# Mutating a minibinder against a Staphylococcus aureus toxin

The target is a toxin from Staphylococcus aureus.

Target sequence: MGKYEELVIQHEEIPIYETDLLPDFQSGCFFDGEIYIKKSLNDLRKLEILHEEIAHYKITAGDILDYKKPINRYFENKARRLANHSAITFDDLIEANQSGVRNLHELSEFLELNEDYVSKVLDEYFSIYGLDVIHRNYLIRFSPLSVTKLSEI

Starting binder sequence: GYIPAKTLEEAKDYFVAHFEDLVKEKGLDYKSTPLFYKGKIISELEEVAEILKEKYPDDEEVQELLEMFNFVLQIFKIKQQ

Here is the predicted structure of the unmutated complex.
């Protein structure tokens, strides 16, 4: 079972439809409590898009949006950041390191995400967190990516 | 994408606001009364959409917004069976 199917199962409370009704330029849409994903996408791209639309669901569940105001970049950026953090967690980076992942290509295969997307998320983490973070006794560096277990001498 | 609408009226208000923003952004001779007035009912919104389509047939941003509007209308039609 791939990560796309796992994520769909994990969110059984949300109706998710694969459809060819979406405009050609649109890969997915969250609308009226339902997620629509373009049927023709491969599973790597569908996983990326599903994370984005789940993020829109979570943001609307936490906020009341004024539909009379233009949708602004603040909400799209918030959804993108939430989607990126759910698609590639710090726990995922640690697990990948423990599995012997040593480069971007192997990481992308481990995550079942497109390499370009993984690279963009890691660049965003560098922008947000700087050179590194400490998570569960691991030092995670972002440029270049590395994961080192912190231990007492 | 995200469309914050649970009813056709909410979807209409969403698209009216975005069409108004596009008119302002492009520096057009925007008369607040005609566009705002006509965006309050469904038949006038479709009329406004046709005007924008006629005036800006090569404007990709306008065309993408119109295509999303049509998608939303199709979903509401299916749900009202």
């Amino acid at each position: 079972m791939g990560k796309y199917e796992e994520l769909v199962i994990q969110h059984e409370e949300i109706p998710i439809y694969e459809t060819d009704l979406l405009p050609d330029f649109q890969s997915g849409c969250f609308f009226d409590g339902e997620i629509y994903i373009k049927k023709s996408l491969n599973d790597l791209r569908k996983l990326e898009i599903l994370h984005e639309e789940i993020a829109h669901y979570k943001i609307t569940a936490g906020d009341i949006l004024d539909y009379k105001k233009p949708i602004n970049r603040y909400f799209e950026n918030k959804a993108r950041r939430l989607a990126n953090h759910s698609a590639i967690t710090f726990d995922d980076l640690i697990e990948a390191n423990q599995s012997g992942v040593r480069n971007l290509h192997e990481l992308s295969e481990f995550l079942e995400l497109n390499e370009d997307y993984v690279s963009k998320v890691l660049d965003e983490y560098f922008s947000i967190y700087g050179l590194d973070v400490i998570h569960r006794n691991y030092l995670i560096r972002f440029s270049p990516l590395s994961v080192t277990k912190l231990s007492e001498i | 994408g995200y469309i914050p609408a649970k009813t056709l009226e909410e979807a209409k208000d969403y698209f009216v606001a975005h069409f108004e923003d596009l008119v302002k952004e492009k520096g057009l001779d925007y008369k607040s009364t005609p566009l705002f007035y006509k965006g309050k009912i469904i038949s006038e919104l479709e009329e406004v959409a046709e005007i924008l389509k006629e005036k800006y047939p090569d404007d990709e941003e306008v065309q993408e917004l119109l295509e999303m509007f049509n998608f939303v209308l199709q979903i509401f039609k299916i749900k009202q069976q």

Every structure here, and every gain, loss or lack of change, is a computational estimate rather than a measurement.

## Step 1: Glu10Leu and Phe71Ser

Glu10Leu, in the binder's first helix, and Phe71Ser, in its fourth, are together predicted to destabilize the complex. Neither the starting design nor this variant can be placed reliably on the target, so contacts offer no explanation. The starting design remains the reference, the best so far and the basis for the next step.

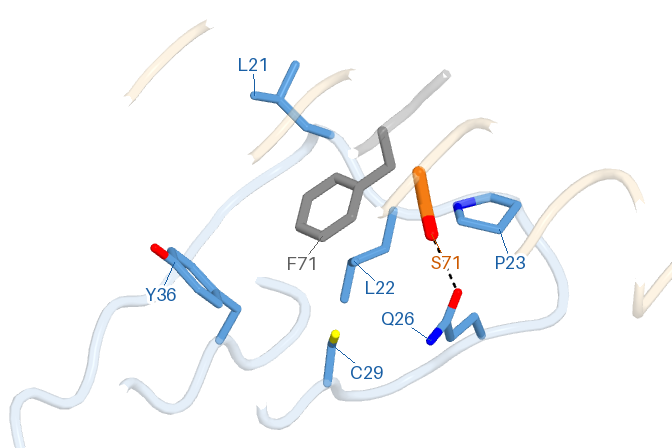
Phe71Ser near target Leu21, Leu22, Pro23, Cys29 and Tyr36, with the old side chain in gray, the new one in orange and target residues in blue. Dashes in these pictures mark polar contacts in a single prediction; the text follows the consensus of the predictions, so the two can differ.

## Step 2: Lys6His

With Lys6His, in the binder's N-terminal loop, computed binding goes up. The binder now settles into a well-defined position, where His6 rests against target Asp32 and hydrogen-bonds to it. Histidine is less flexible than lysine, and its ring may give the carboxylate a better-placed partner. This variant becomes the reference.

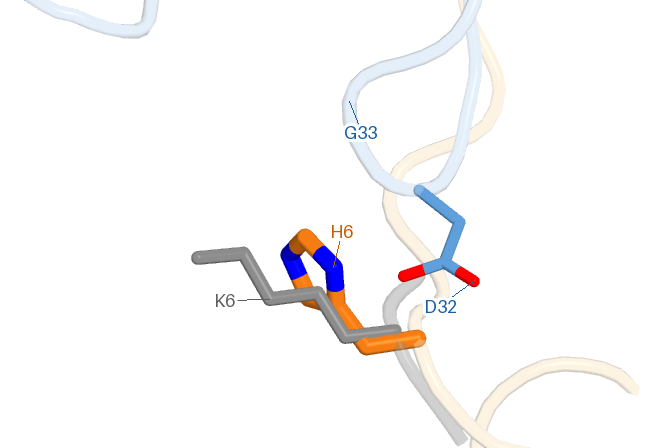
Lys6His beside target Asp32 and Gly33.

## Step 3: Ile3Met and Glu67Gln

Ile3Met and Glu67Gln make the modelled interaction weaker. In the binder's loop, Ile3 packs against target Cys29 and Phe31 and forms a backbone hydrogen bond with target Phe30. Met3 keeps only Phe31. Binder His6 also lets go of target Asp32, although binder Ala11 reaches Phe31. In helix 4, Gln67 lies against target Pro23 and Phe25 as the glutamate does.

Branched isoleucine suits an extended backbone, so its loss is the likelier cause, though the two mutations are not separated. Both are dropped.

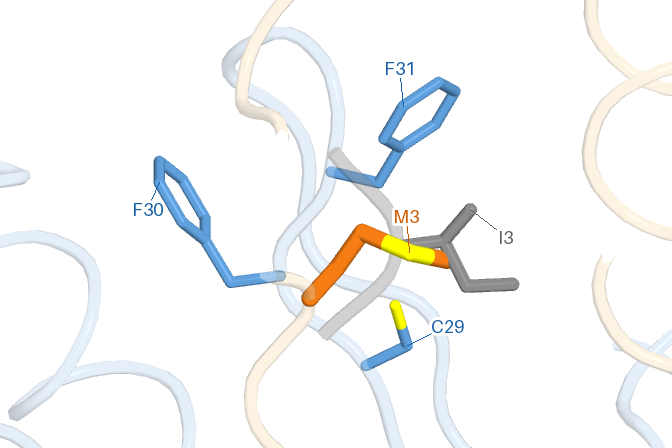
Ile3Met with target Cys29, Phe30 and Phe31.

## Step 4: His18Gln and Glu64Arg

The pair His18Gln and Glu64Arg comes out ahead in the prediction. In helix 1, His18 has no lasting contact with the target, whereas Gln18 touches target Pro70. In helix 4, Arg64 leans on target Phe25, as Glu64 does. The added contact could help, as could the reversed charge near an acidic target, but neither mutation can claim the gain alone. Both enter the reference.

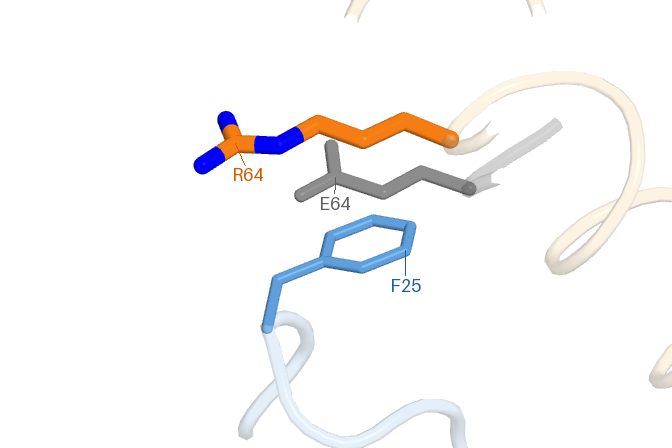
Glu64Arg next to target Phe25.

## Step 5: Pro4His and Arg64Lys

Computed binding falls sharply with Pro4His and Arg64Lys. Binder Pro4 packs against target Tyr67 and Ile71, while His4 meets target His56 instead. Binder Gly1 loses its backbone hydrogen bonds to target Gly28 and Phe30, binder Tyr2 leaves Phe30, and binder His6 picks up target Phe30, Tyr57 and Thr60. Lys64 still touches target Phe25.

Proline's rigid ring may be what holds this loop in line with the target strand, although the lysine's share is unknown. The reference is unchanged.

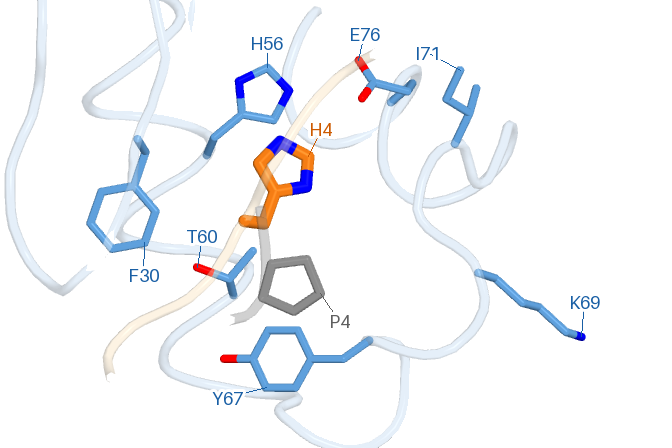
Pro4His among target residues including His56, Tyr67 and Ile71.

## Step 6: Phe71Tyr and Gln74Gly

Phe71Tyr and Gln74Gly, both in helix 4, are predicted to destabilize the complex severely, and the variant has no reliable placement. In the reference, binder Phe71 sits in a hydrophobic patch of target Leu21, Leu22, Pro23, Cys29, Phe31 and Tyr36, while Gln74 only grazes Leu21. A hydroxyl may be costly to bury there, and glycine tends to weaken helices. Either could be responsible, and neither is kept.

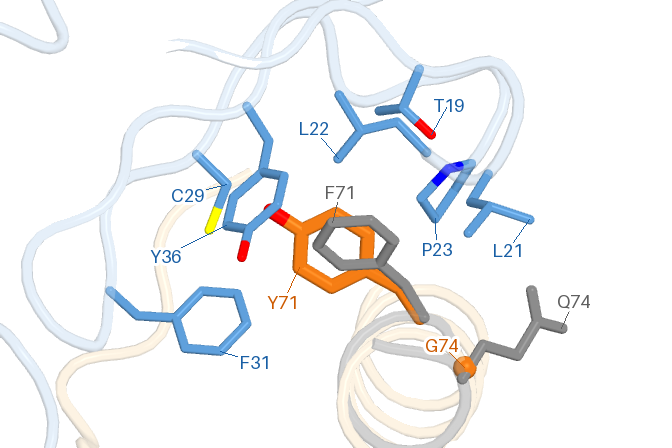
Phe71Tyr and Gln74Gly laid onto the reference pose, with target residues including Leu21, Pro23, Phe31 and Tyr36.

## Step 7: Gly1Arg and Glu67Asp

Gly1Arg with Glu67Asp leaves computed binding about level. Binder Arg1 preserves glycine's backbone hydrogen bonds to target Gly28, Phe30 and Glu53, and its side chain adds a contact with target Gln26. The shorter Asp67 still reaches target Pro23 and Phe25. The existing contacts survive, but with no clear gain the reference stays.

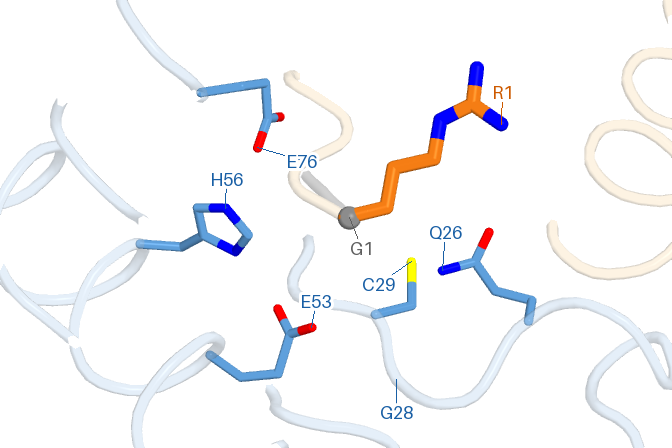
Gly1Arg with target Gln26, Gly28, Glu53 and their neighbors.

## Step 8: Phe76Met

Phe76Met, in helix 4, puts the design far behind in the prediction. Binder Phe76 packs against target Phe31, and Met76 finds no stable partner. Elsewhere, binder Phe71 loses Phe31, binder Tyr2 loses target Phe75, and binder His6 loses its hydrogen bond to target Asp32. New contacts with target Leu65 and Lys68 do not compensate. The phenyl ring seems to brace the interface in a way a flexible chain cannot, and Phe76 is retained.

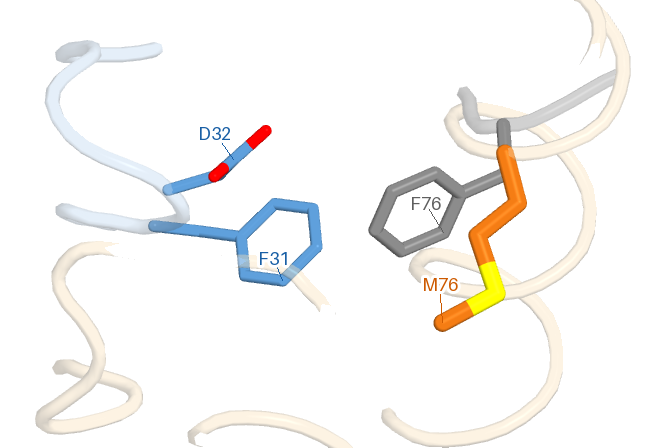
Phe76Met near target Phe31 and Asp32.

## Step 9: Val72Met

The modelled interaction gets much weaker with Val72Met. Both side chains touch target Phe31 from helix 4, but with methionine, binder Gly1 loses its backbone hydrogen bonds to target Gly28, Phe30 and Glu53. Binder His6 gains target Phe30, Tyr57 and Thr60, as in step 5. The longer side chain may crowd the interface and push the N-terminal loop out of place. The reference keeps valine.

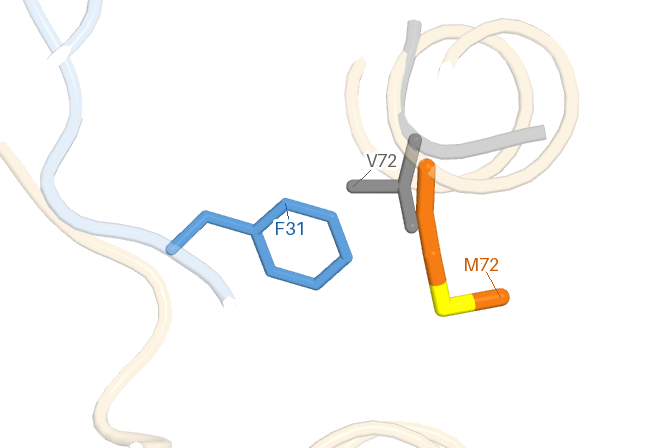
Val72Met against target Phe31.

## Step 10: Val16Ser and Arg64Glu

Val16Ser and Arg64Glu have little net effect on predicted stability. Binder position 16, in helix 1, makes no consistent target contact with either residue, and the restored Glu64 rests on target Phe25 as arginine does. Unless the mutations offset each other, charge at position 64 matters little, which hints that Gln18 contributed in step 4. Neither is adopted.

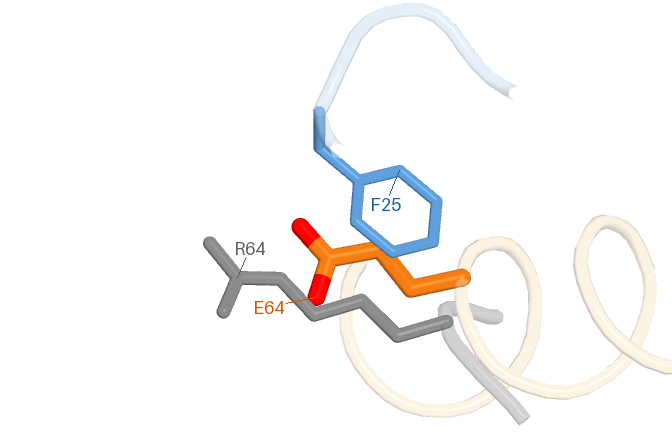
Arg64Glu beside target Phe25.

## Step 11: Gly1Arg

On its own, Gly1Arg comes out roughly even in the prediction. Binder Arg1 again touches target Gln26 and keeps the hydrogen bonds to target Gly28, Phe30 and Glu53. Those bonds use the binder's backbone, which probably explains why such different residues serve equally well. The reference still has glycine.

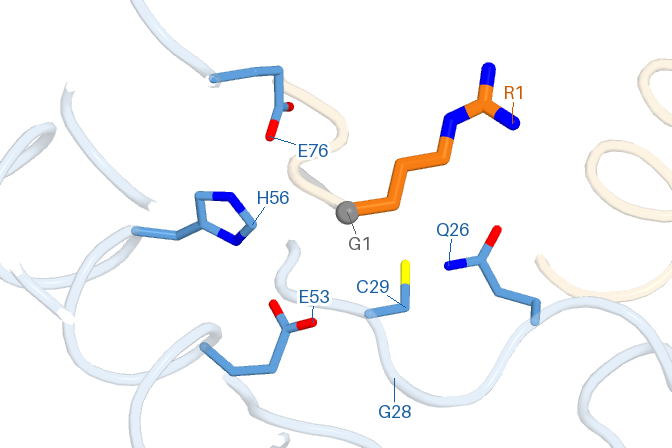
Gly1Arg near target Gln26, Gly28, Cys29 and Glu53.

## Step 12: Gly1Arg, Asp13Glu and Ser32Asp

Together, Gly1Arg, Asp13Glu and Ser32Asp are predicted to stabilize the complex. Arg1 makes the same contacts as before. In helix 1, binder Asp13 only brushes target Lys68, whereas Glu13, one carbon longer, packs against target Tyr67 and hydrogen-bonds to it. Binder loop position 32 has no persistent contact as serine or aspartate.

Since Gly1Arg alone is neutral, the longer reach of Glu13 is a plausible source of the gain, though it is not tested separately. All three mutations join the reference.

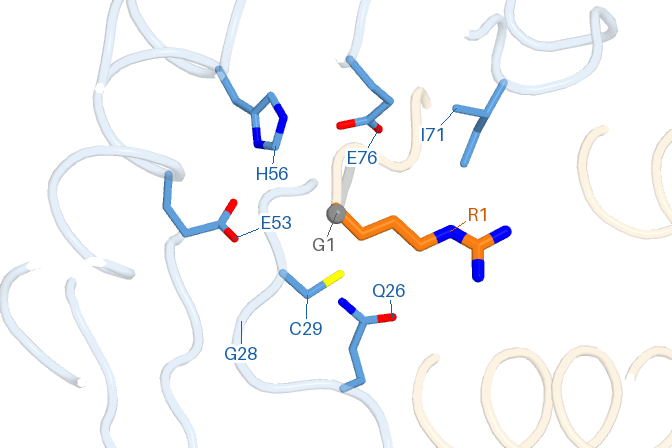
Gly1Arg with surrounding target residues, including Gln26, Gly28 and Glu53.

## Step 13: Glu10Asp

Computed binding hardly moves with Glu10Asp. Binder Glu10 touches target Tyr67 from helix 1, and the shorter aspartate loses that contact. It therefore appears to contribute little. The reference keeps glutamate.

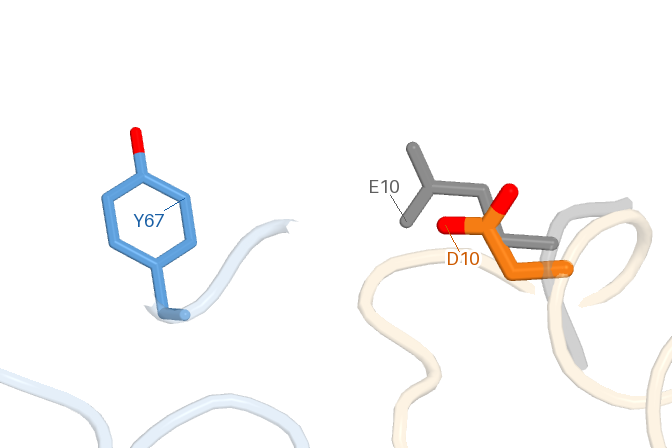
Glu10Asp near target Tyr67.

## Step 14: Glu10Asp and Glu67Asp

Combining Glu10Asp with Glu67Asp leaves the modelled interaction about as strong as the reference. Binder Asp10 again falls short of target Tyr67, while binder Asp67 stays against target Pro23 and Phe25. As in step 7, the length of the acidic side chain at binder position 67 seems unimportant. Neither mutation is carried forward.

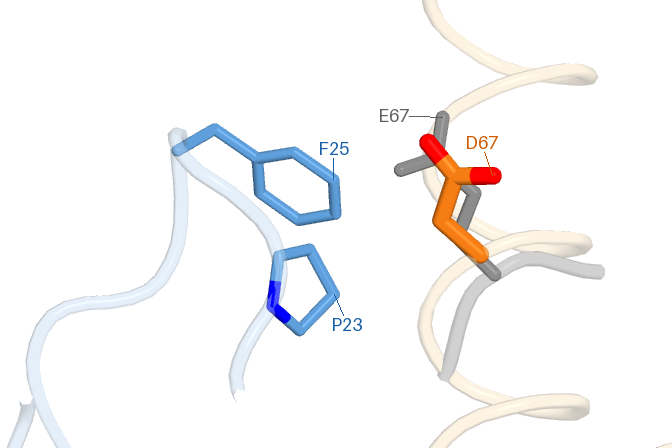
Glu67Asp with target Pro23 and Phe25.

## Step 15: Lys12Ile

Lys12Ile, in helix 1, sends computed binding steeply down, and the binder can no longer be placed reliably. Lys12 makes no regular contact with the target, so the interface does not explain the loss. A branched hydrophobic residue might disturb the binder's own fold, but that is conjecture. Lysine stays.

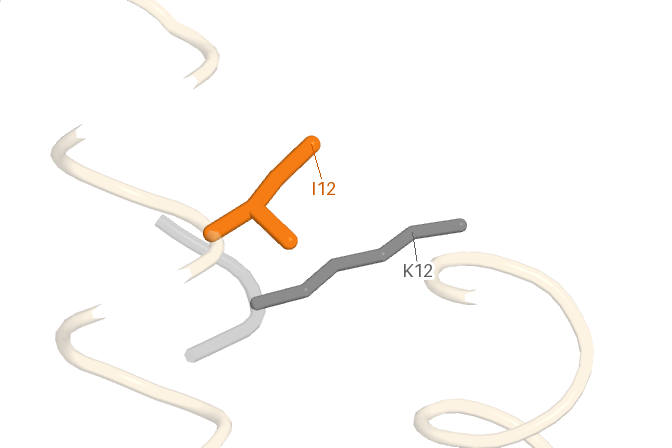
Lys12Ile, with no target residue close enough to be drawn.

## Step 16: Gln74Glu

Gln74Glu is predicted to be about neutral for the complex. Binder Glu74 lies more firmly against target Leu21 than the similarly sized glutamine does. A carboxylate has little to offer a leucine, which may be why the closer contact brings no benefit. The reference is unchanged.

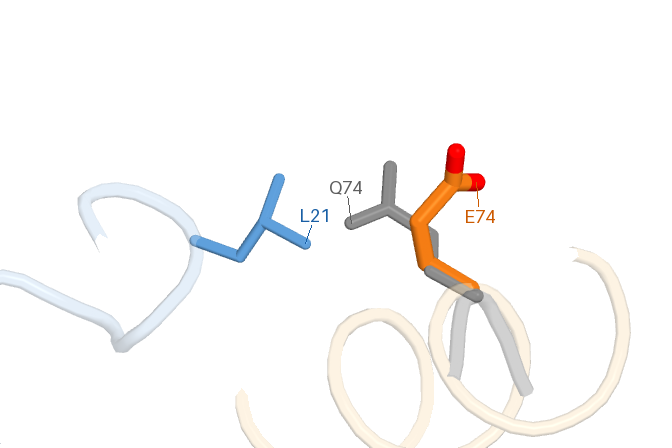
Gln74Glu next to target Leu21.

## Step 17: Gly39Ala and Glu67Met

With Gly39Ala and Glu67Met, the modelled interaction gets stronger. Binder loop position 39 has no sustained target contact before or after. Met67 covers target Pro23 and Phe25 as glutamate does, and binder Phe71 gives up its contact with target Phe31.

A nonpolar side chain should suit those proline and phenylalanine rings better than an acid, while alanine may stiffen its loop. The step cannot distinguish these explanations, and both mutations pass into the reference.

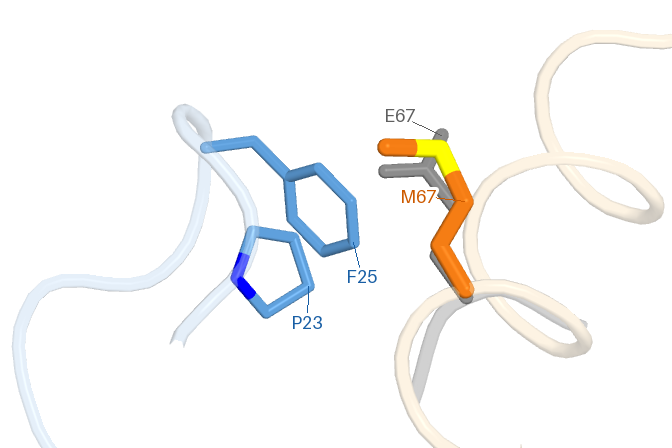
Glu67Met against target Pro23 and Phe25.

## Step 18: Arg64Leu, Phe76Tyr and Ile78Thr

Arg64Leu, Phe76Tyr and Ile78Thr, all in helix 4, leave the design far behind in the prediction. Leu64 stays on target Phe25, but Tyr76 loses target Phe31, and Thr78 loses isoleucine's faint contact with target Leu21. The binder shifts: its Arg1 leaves target Gln26, Gly28 and Phe30, while its His6 and Leu8 form new contacts around target Phe31, Asp32 and Ile71.

The result echoes step 8 and suggests that position 76 needs an unmodified phenyl ring, though the other mutations may contribute. None is kept.

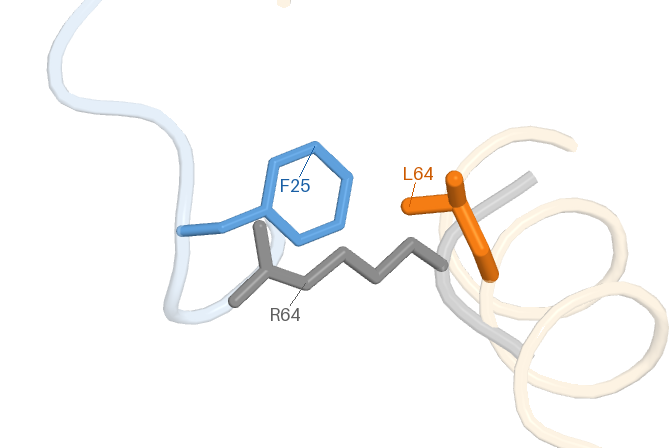
Arg64Leu beside target Phe25.

## Step 19: Arg1Lys and Lys79Glu

A large drop in computed binding follows Arg1Lys and Lys79Glu, and the variant has no dependable placement. In the reference, binder Arg1 bonds to the target through its backbone, which lysine could in principle also do. Binder Lys79, in helix 4, forms salt bridges with target Asp32 and Glu34. Glutamate would turn that attraction into repulsion, making it the likelier cause, although it is not tested alone. Both mutations are discarded.

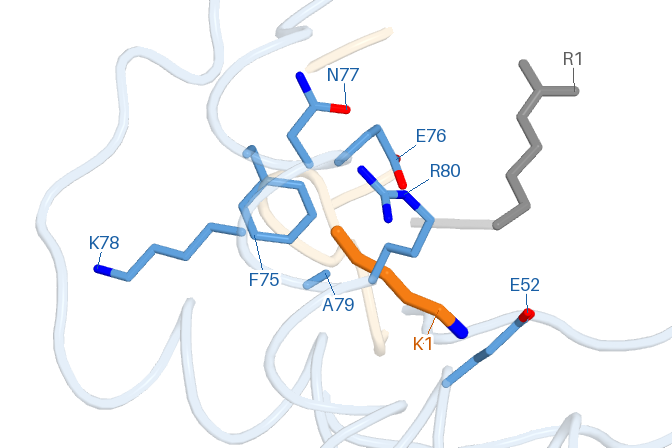
Arg1Lys laid onto the reference pose, with target residues including Glu52, Phe75 and Glu76.

## The final design

The best design is the reference from step 17. It carries Gly1Arg, Lys6His, Asp13Glu, His18Gln, Ser32Asp, Gly39Ala, Glu64Arg and Glu67Met. It comes out far ahead of the starting design in the prediction, and its interface is modelled with confidence.

Final binder sequence: RYIPAHTLEEAKEYFVAQFEDLVKEKGLDYKDTPLFYKAKIISELEEVAEILKEKYPDDEEVQRLLMMFNFVLQIFKIKQQ

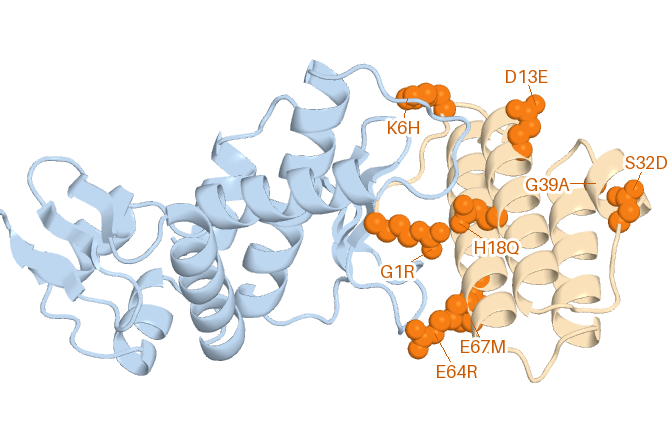
The final complex, with the target in pale blue, the binder in pale orange and side chains that differ from the start as orange spheres.

## What this target wants from a binder

The predictions favor an N-terminal loop that pairs with the target strand at Gly28 and Phe30, through the backbone of binder residues 1 and 3. Position 1 accepts glycine or arginine. Aromatic Tyr2 packs against target Phe30, His56, Thr60 and Phe75, branched Ile3 against target Cys29 and Phe31, and His6 hydrogen-bonds to target Asp32. Rigid Pro4 appears worth keeping.

They also favor a closely fitted hydrophobic face on helix 4. Binder Met67 and Met68 cover target Pro23 and Phe25, and binder Phe71 meets target Leu21, Leu22, Cys29 and Tyr36. Compact Val72, Ile75 and aromatic Phe76 gather around target Phe31. Beside this face, binder Lys79 supplies a positive charge for target Asp32 and Glu34. Binder positions 10, 64 and 74 look more tolerant.

The predictions argue against methionine at binder position 72 or 76 and against isoleucine at 12. With less certainty, because these mutations come in combinations, they also disfavor replacing Ile3 or Pro4, adding a hydroxyl to Phe71 or Phe76, and placing an acid at binder position 79.